Mutating a nanobody against a tetratricopeptide repeat protein

The target was a tetratricopeptide repeat protein from the Terrabacteria group.

Target sequence: MPGAATAIRLTRSALDGCALLGDRHREAALHNNLADLLHITGETDQAMEHLKRAVSLFADVGADEGPQPEVWKLVQW

Starting nanobody, numbered sequentially rather than by an antibody scheme: QVQLQESGGGLVQPGGSLRLSCAASGSSVSSYDMGWYRQPPGKQREWVATILRKGGTGYADSVKGRFAISRDNAKNTVYLQMNDLKPEDTAVYYCNAARKGTNSWGQGTQVTVSS

Modelled complex:
């Protein structure tokens, strides 16, 4: 399994591709995953930035489908 | 199935105050983590404030010290007190009720901060 640094790099690369294509649901999911990875590695400020972005994008798509950020993280991270 | 209705938006001068209300029906606000989001003109919706079921609160950096979220369980209503308003606070403000498997939104209320 790739380590956390590798997972972060791959997720950032996928995110750049999704952002160019306008796939907002996938973009939201990638931001959410990146926030979790950055939180685990102690990159707290970056984790929060990606969490906020994920929450905003999920709000824009308006669907309850798929994984969504846990909003308690906004308060307690 | 909780339904949410925002109110209290309007036009205000910089430095002014507004209090937004989010009235819930169909379920109790105490069963959800409640929040406020906003969508500025031409931008995507962004998080503003959250009040957890247990009462903890959190705010976006841009509004800390100026905005206060609160909940009145007896009225089944969540509030956003907005003080020292700035032009960059101009947006449609949305109420949100969230818990595992559920994410409900109101229709929004417009806040415009302009000289």

All structures and binding effects described here were predicted by a model, and none should be taken as an experimental result.

Variant 1. The mutations G56M and G58F, both in the binder's CDR2, gave a far poorer predicted binder than the starting design. Each glycine had only grazed target V75, and with the two large side chains in place the nanobody had no reliable position on the target. Glycine takes up little room and allows unusual backbone angles, so crowding or loop strain may have been responsible, though neither mutation could be blamed alone. The starting sequence remained the working design.

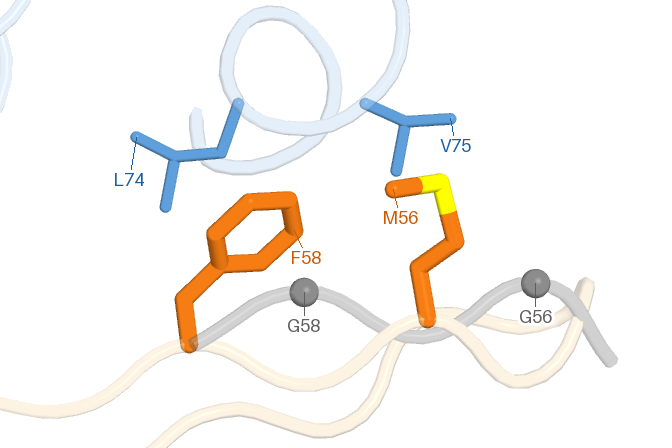
Binder mutations G56M and G58F near target L74 and V75, with old side chains in gray, new ones in orange and target residues in blue. The close-ups each come from a single predicted structure, whose polar contacts are dashed; the text goes by what most predictions agree on, which may be fewer bonds.

Variant 2. With T57S in CDR2 and N103S in CDR3, predicted affinity fell sharply. Binder T57 had lain at the fringe of target V75, while binder N103 had made a hydrogen bond to target Q68. No dependable complex emerged for the variant. Serine is shorter than asparagine and might not have reached Q68, but the paired change left the cause open. Both mutations were dropped.

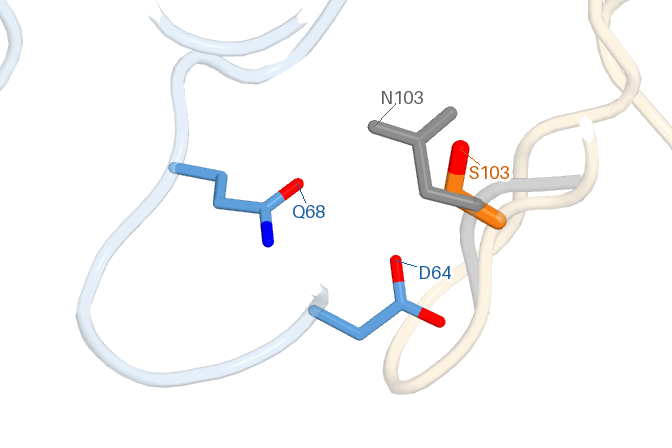
N103S overlaid on the working design's pose, with target D64 and Q68.

Variant 3. L52Y, in CDR2, was predicted to be severely damaging. The leucine had rested against target W72, V75 and Q76, a largely hydrophobic patch on a helix, whereas the tyrosine variant could not be placed with confidence. A long, rigid ring with a polar tip probably did not fit a space that suited a compact aliphatic side chain. Leucine stayed.

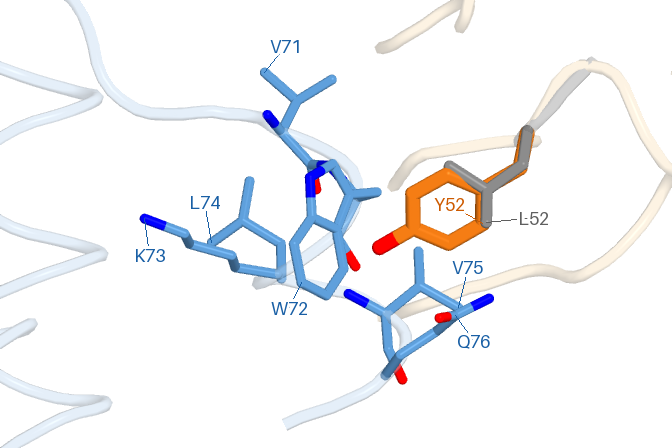
L52Y overlaid on the working design's pose, beside target residues V71 through Q76.

Variant 4. Predicted affinity was much lower after the CDR3 mutation N103E. The asparagine's hydrogen bond to target Q68 gave way to a model with no convincing binding arrangement. Glutamate is longer and negatively charged, and its side chain cannot donate a hydrogen bond as an amide does. The cost of partly burying that charge was one plausible explanation, and the mutation was discarded.

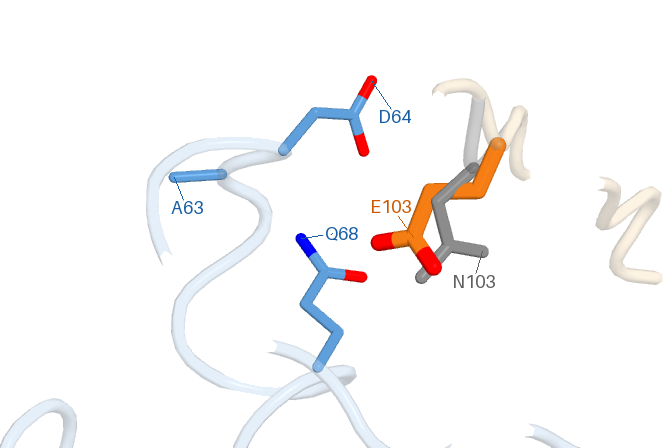
N103E overlaid on the working design's pose, with target A63, D64 and Q68.

Variant 5. N103Y, at the same CDR3 position, produced a better predicted binder. Where asparagine had offered a hydrogen bond to target Q68, tyrosine packed against target A63, Q68 and V71. Its broad ring apparently spanned the target's loop residues and the neighboring helix, and that coverage seemed to be worth more than the original polar contact. N103Y entered the working design.

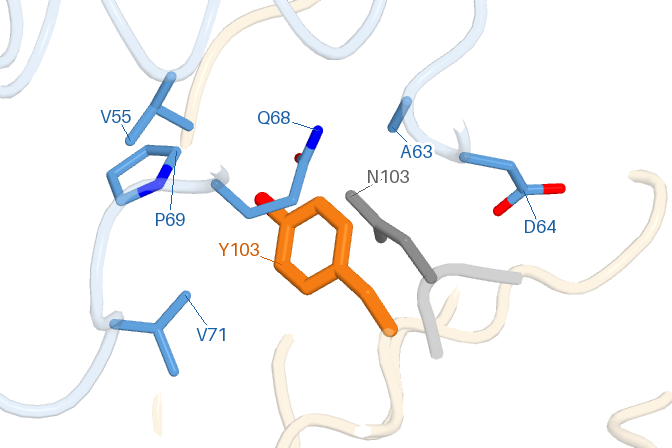
N103Y among target V55, A63, D64, Q68, P69 and V71.

Variant 6. G58L changed a single CDR2 glycine, and predicted affinity fell steeply. Binder G58 had made only glancing contact with target V75, yet the leucine variant lacked a trustworthy pose. Together with variant 1, this suggested that position 58 needed either glycine's small size or its backbone freedom. A position that hardly meets the target is not necessarily free space. The glycine was kept.

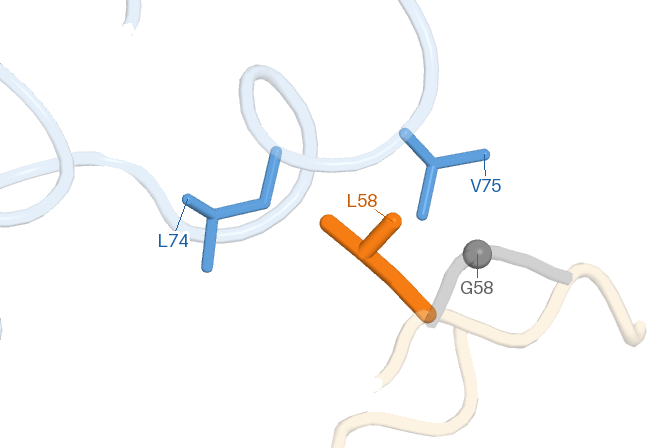
G58L beside target L74 and V75.

Variant 7. On its own, the CDR2 mutation T57S was predicted to be highly damaging. Threonine had scarcely reached target V75, but removing its methyl group left no well-defined complex. The contacts did not explain so large an effect, although threonine's branching near the backbone may have helped shape CDR2. The result also meant that the loss in variant 2 could not be assigned to N103S. The working design retained T57.

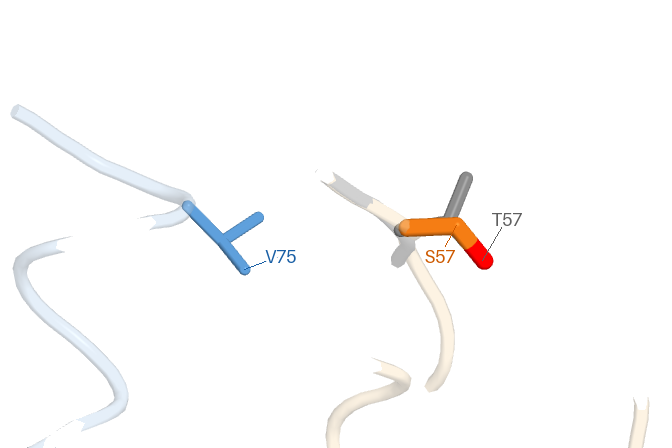
T57S overlaid on the working design's pose, near target V75.

Variant 8. T57K put a long, positively charged side chain at the same site and made a poorer predicted binder. Lysine brushed target V75 just as threonine had, so the contacts again offered no reason. Both serine and lysine lack threonine's beta branch, which was consistent with a structural role for this residue. The mutation was not kept.

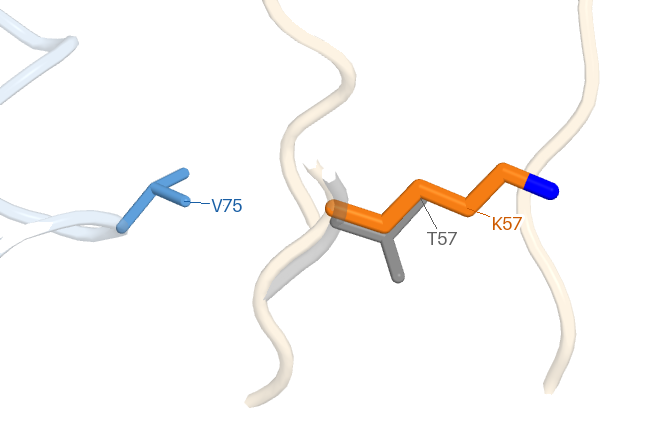
T57K near target V75.

Variant 9. With L52F in CDR2, predicted affinity was far lower. Leucine's fit against target W72, V75 and Q76 was replaced by an uncertain placement of the whole nanobody. Phenylalanine lacks tyrosine's hydroxyl, so the shared problem with variant 3 was probably the bulk and flat shape of the ring. Leucine again stayed.

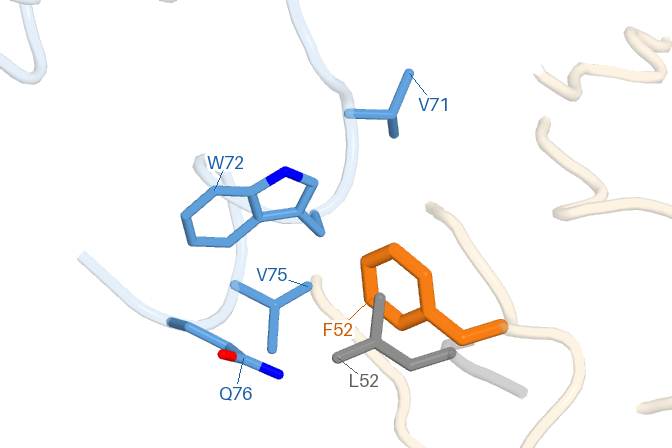
L52F with target V71, W72, V75 and Q76.

Variant 10. D33V in CDR1 was combined with the CDR3 reversion Y103N, and predicted affinity fell. Binder residue 33 lay against target V71 both before and after. At position 103, the hydrogen bond to target Q68 returned at the expense of tyrosine's wider packing. Binder A98 also lost contact with target V71, while binder Y37 gained contact with target A59. In light of variant 5, losing the ring was a likely cause, but the effect of valine was not isolated. Neither mutation was carried forward.

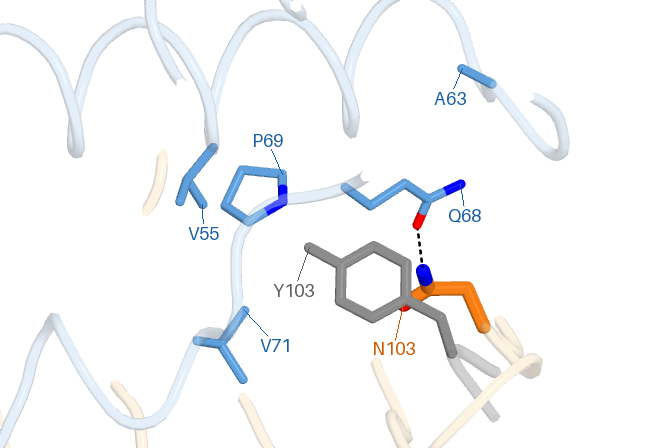
Y103N with target V55, A63, Q68, P69 and V71.

Variant 11. The CDR2 mutation L52E was predicted to be tolerated, with essentially no change in affinity. Glutamate kept the packing against target V75, gave up target W72 and formed a hydrogen bond to target Q76. The new polar interaction may have offset the lost hydrophobic contact, which suggested that this site was not strictly nonpolar. With nothing gained, the working design kept leucine.

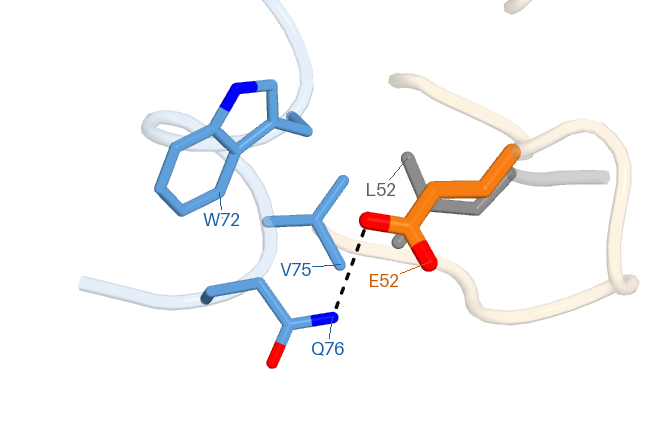
L52E beside target W72, V75 and Q76.

Variant 12. Predicted affinity rose with A98L in CDR3. Both alanine and leucine packed against target V71, but the larger side chain probably covered that hydrophobic residue more fully. Contacts also shifted across the framework, where binder Y37, R45 and W47 gained packing against target A59, D60 and V55, respectively. Meanwhile, binder R45 lost a backbone hydrogen bond to target S56, and binder Y103 stopped packing against target Q68. Part of the benefit may therefore have come from a small resettling of the nanobody. A98L joined N103Y in the working design.

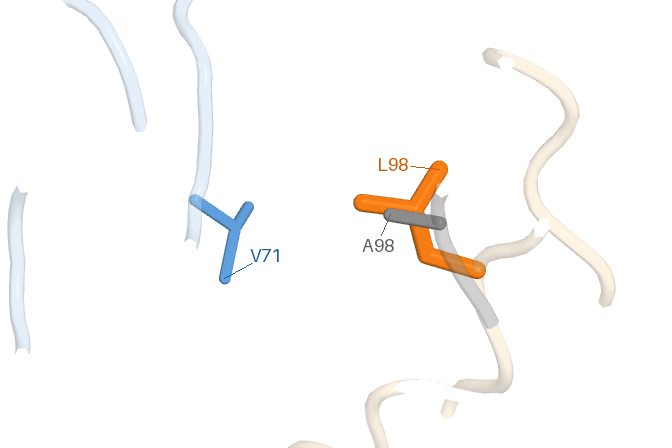
A98L next to target V71.

Variant 13. D33N in CDR1 and L52I in CDR2 were together predicted to be advantageous. In the working design, binder D33 no longer had a consistent target contact, whereas the new asparagine lay against target V71. Isoleucine preserved leucine's contacts with target W72, V75 and Q76, and binder Y103 picked up packing against target A63. A neutral amide may have sat more comfortably beside valine than a charged group, or isoleucine may have matched the helix surface better. The two effects could not be separated, and both mutations were carried forward.

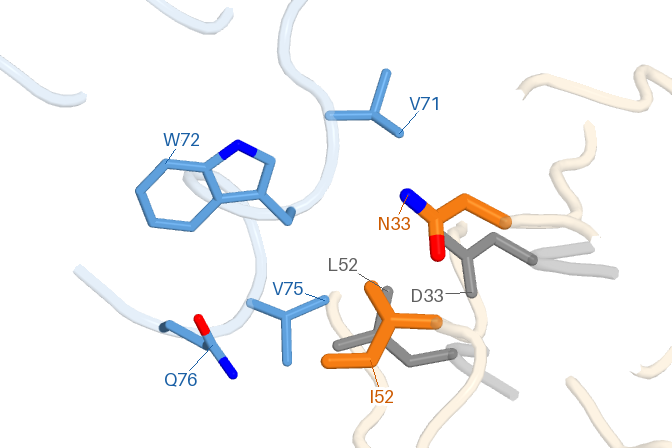
D33N and L52I with target V71, W72, V75 and Q76.

Variant 14. R99S, in CDR3, yielded a poorer predicted binder. Binder R99 had made a backbone hydrogen bond to target Q68, and serine held no lasting contact with the target. Because that bond involved the backbone, arginine may have acted indirectly by holding the loop in a suitable shape. It stayed in the working design.

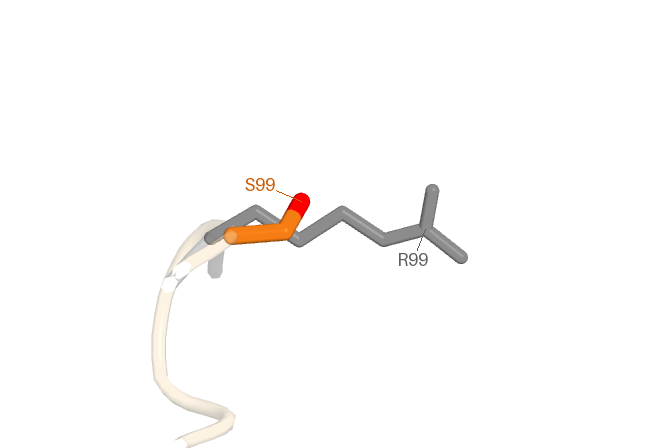
R99S in the binder, with no target residue near enough to be drawn.

Variant 15. After I52M in CDR2, predicted affinity fell a long way. Methionine still met target W72 and V75 but no longer Q76. Packing was also lost between binder R45 and target D60, binder T50 and target V71, and binder Y103 and target A63, although binder Q44 gained a hydrogen bond to target R53. The flexible, unbranched chain may have seated CDR2 less well, without the compensating bond to Q76 that glutamate had made. Isoleucine was retained.

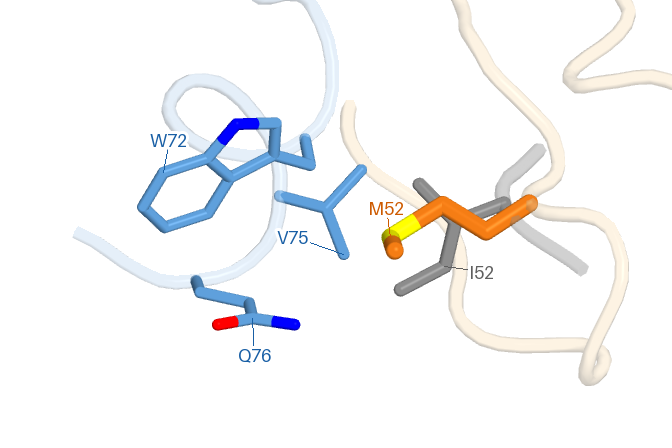
I52M beside target W72, V75 and Q76.

Variant 16. The CDR3 pair L98H and Y103W was predicted to be damaging. By this stage, binder L98 packed against target Q68, P69 and V71, while binder Y103 lay on target A63 and P69 and hydrogen-bonded to the backbone of target A59. Both new residues touched V71 and hydrogen-bonded to Q68, and tryptophan also packed against A59 and Q68. However, the contacts with A63 and P69 disappeared, as did tyrosine's bond to A59, binder R99's bond to Q68 and binder T50's packing on V71. Those losses apparently outweighed both the new bonds and the relief of a like-charge approach between binder D61 and target E49. Neither mutation was adopted.

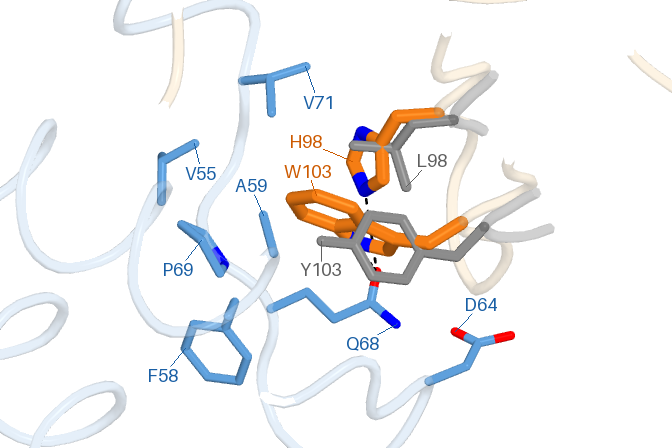
L98H and Y103W with target residues including A59, Q68, P69 and V71.

Variant 17. With L98N and Y103N, both in CDR3, predicted affinity was far lower. Binder N98 retained only the contact with target V71, and binder N103 merely skimmed target A63 and Q68. The backbone hydrogen bonds from binder R99 and T102 to target Q68 were lost, along with binder T50's packing on target V71. Two small polar side chains probably could not cover this surface or hold CDR3 against it. The working design was left unchanged.

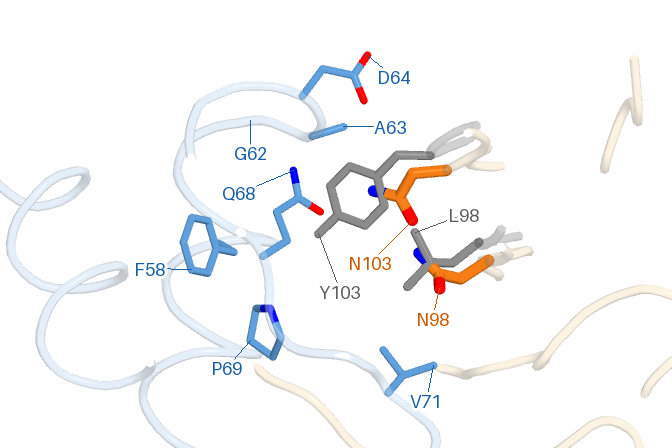
L98N and Y103N with target residues including A63, Q68, P69 and V71.

The best design overall was variant 13, which carried D33N, L52I, A98L and N103Y. It was a far better predicted binder than the starting nanobody, and its interface was modelled with confidence.

Final sequence: QVQLQESGGGLVQPGGSLRLSCAASGSSVSSYNMGWYRQPPGKQREWVATIIRKGGTGYADSVKGRFAISRDNAKNTVYLQMNDLKPEDTAVYYCNALRKGTYSWGQGTQVTVSS

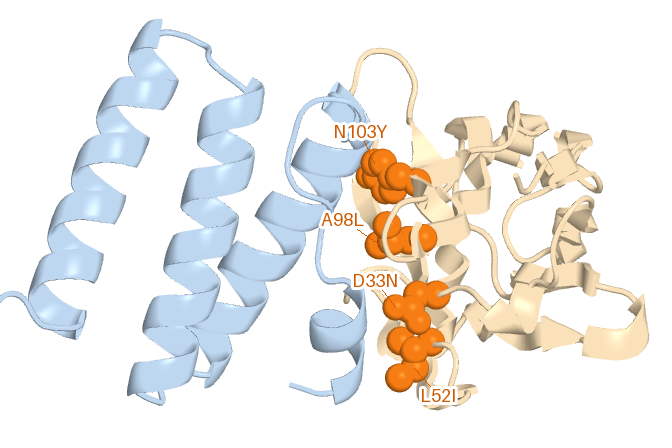
The whole final complex, with the target in pale blue, the binder in pale orange and the side chains changed by D33N, L52I, A98L and N103Y as orange spheres.

The predictions favored a binder that covered the target's helical patch at V71, W72, V75 and Q76 with compact side chains. Binder N33 and T50 met V71, and a branched aliphatic residue at binder position 52 covered the rest, with glutamate tolerated in place of leucine. In CDR3, they favored leucine at 98 against target Q68, P69 and V71, and tyrosine at 103, which combined packing on target A63 and P69 with a hydrogen bond to the A59 backbone. Binder R99 and T102 added backbone hydrogen bonds to target Q68. The binder's framework residues Y37, Q44, R45, W47 and W105 lay along the target helix from K52 to D60, and binder D61 formed a salt bridge with target K52, but these positions were never mutated, so their preferences remained unknown.

The predictions disfavored aromatic rings or methionine at binder position 52, glutamate at 103, serine at 99, and the paired replacement of L98 and Y103 with either two asparagines or histidine and tryptophan. They also favored leaving binder T57 and G58 alone, even though both made only slight contact with the target.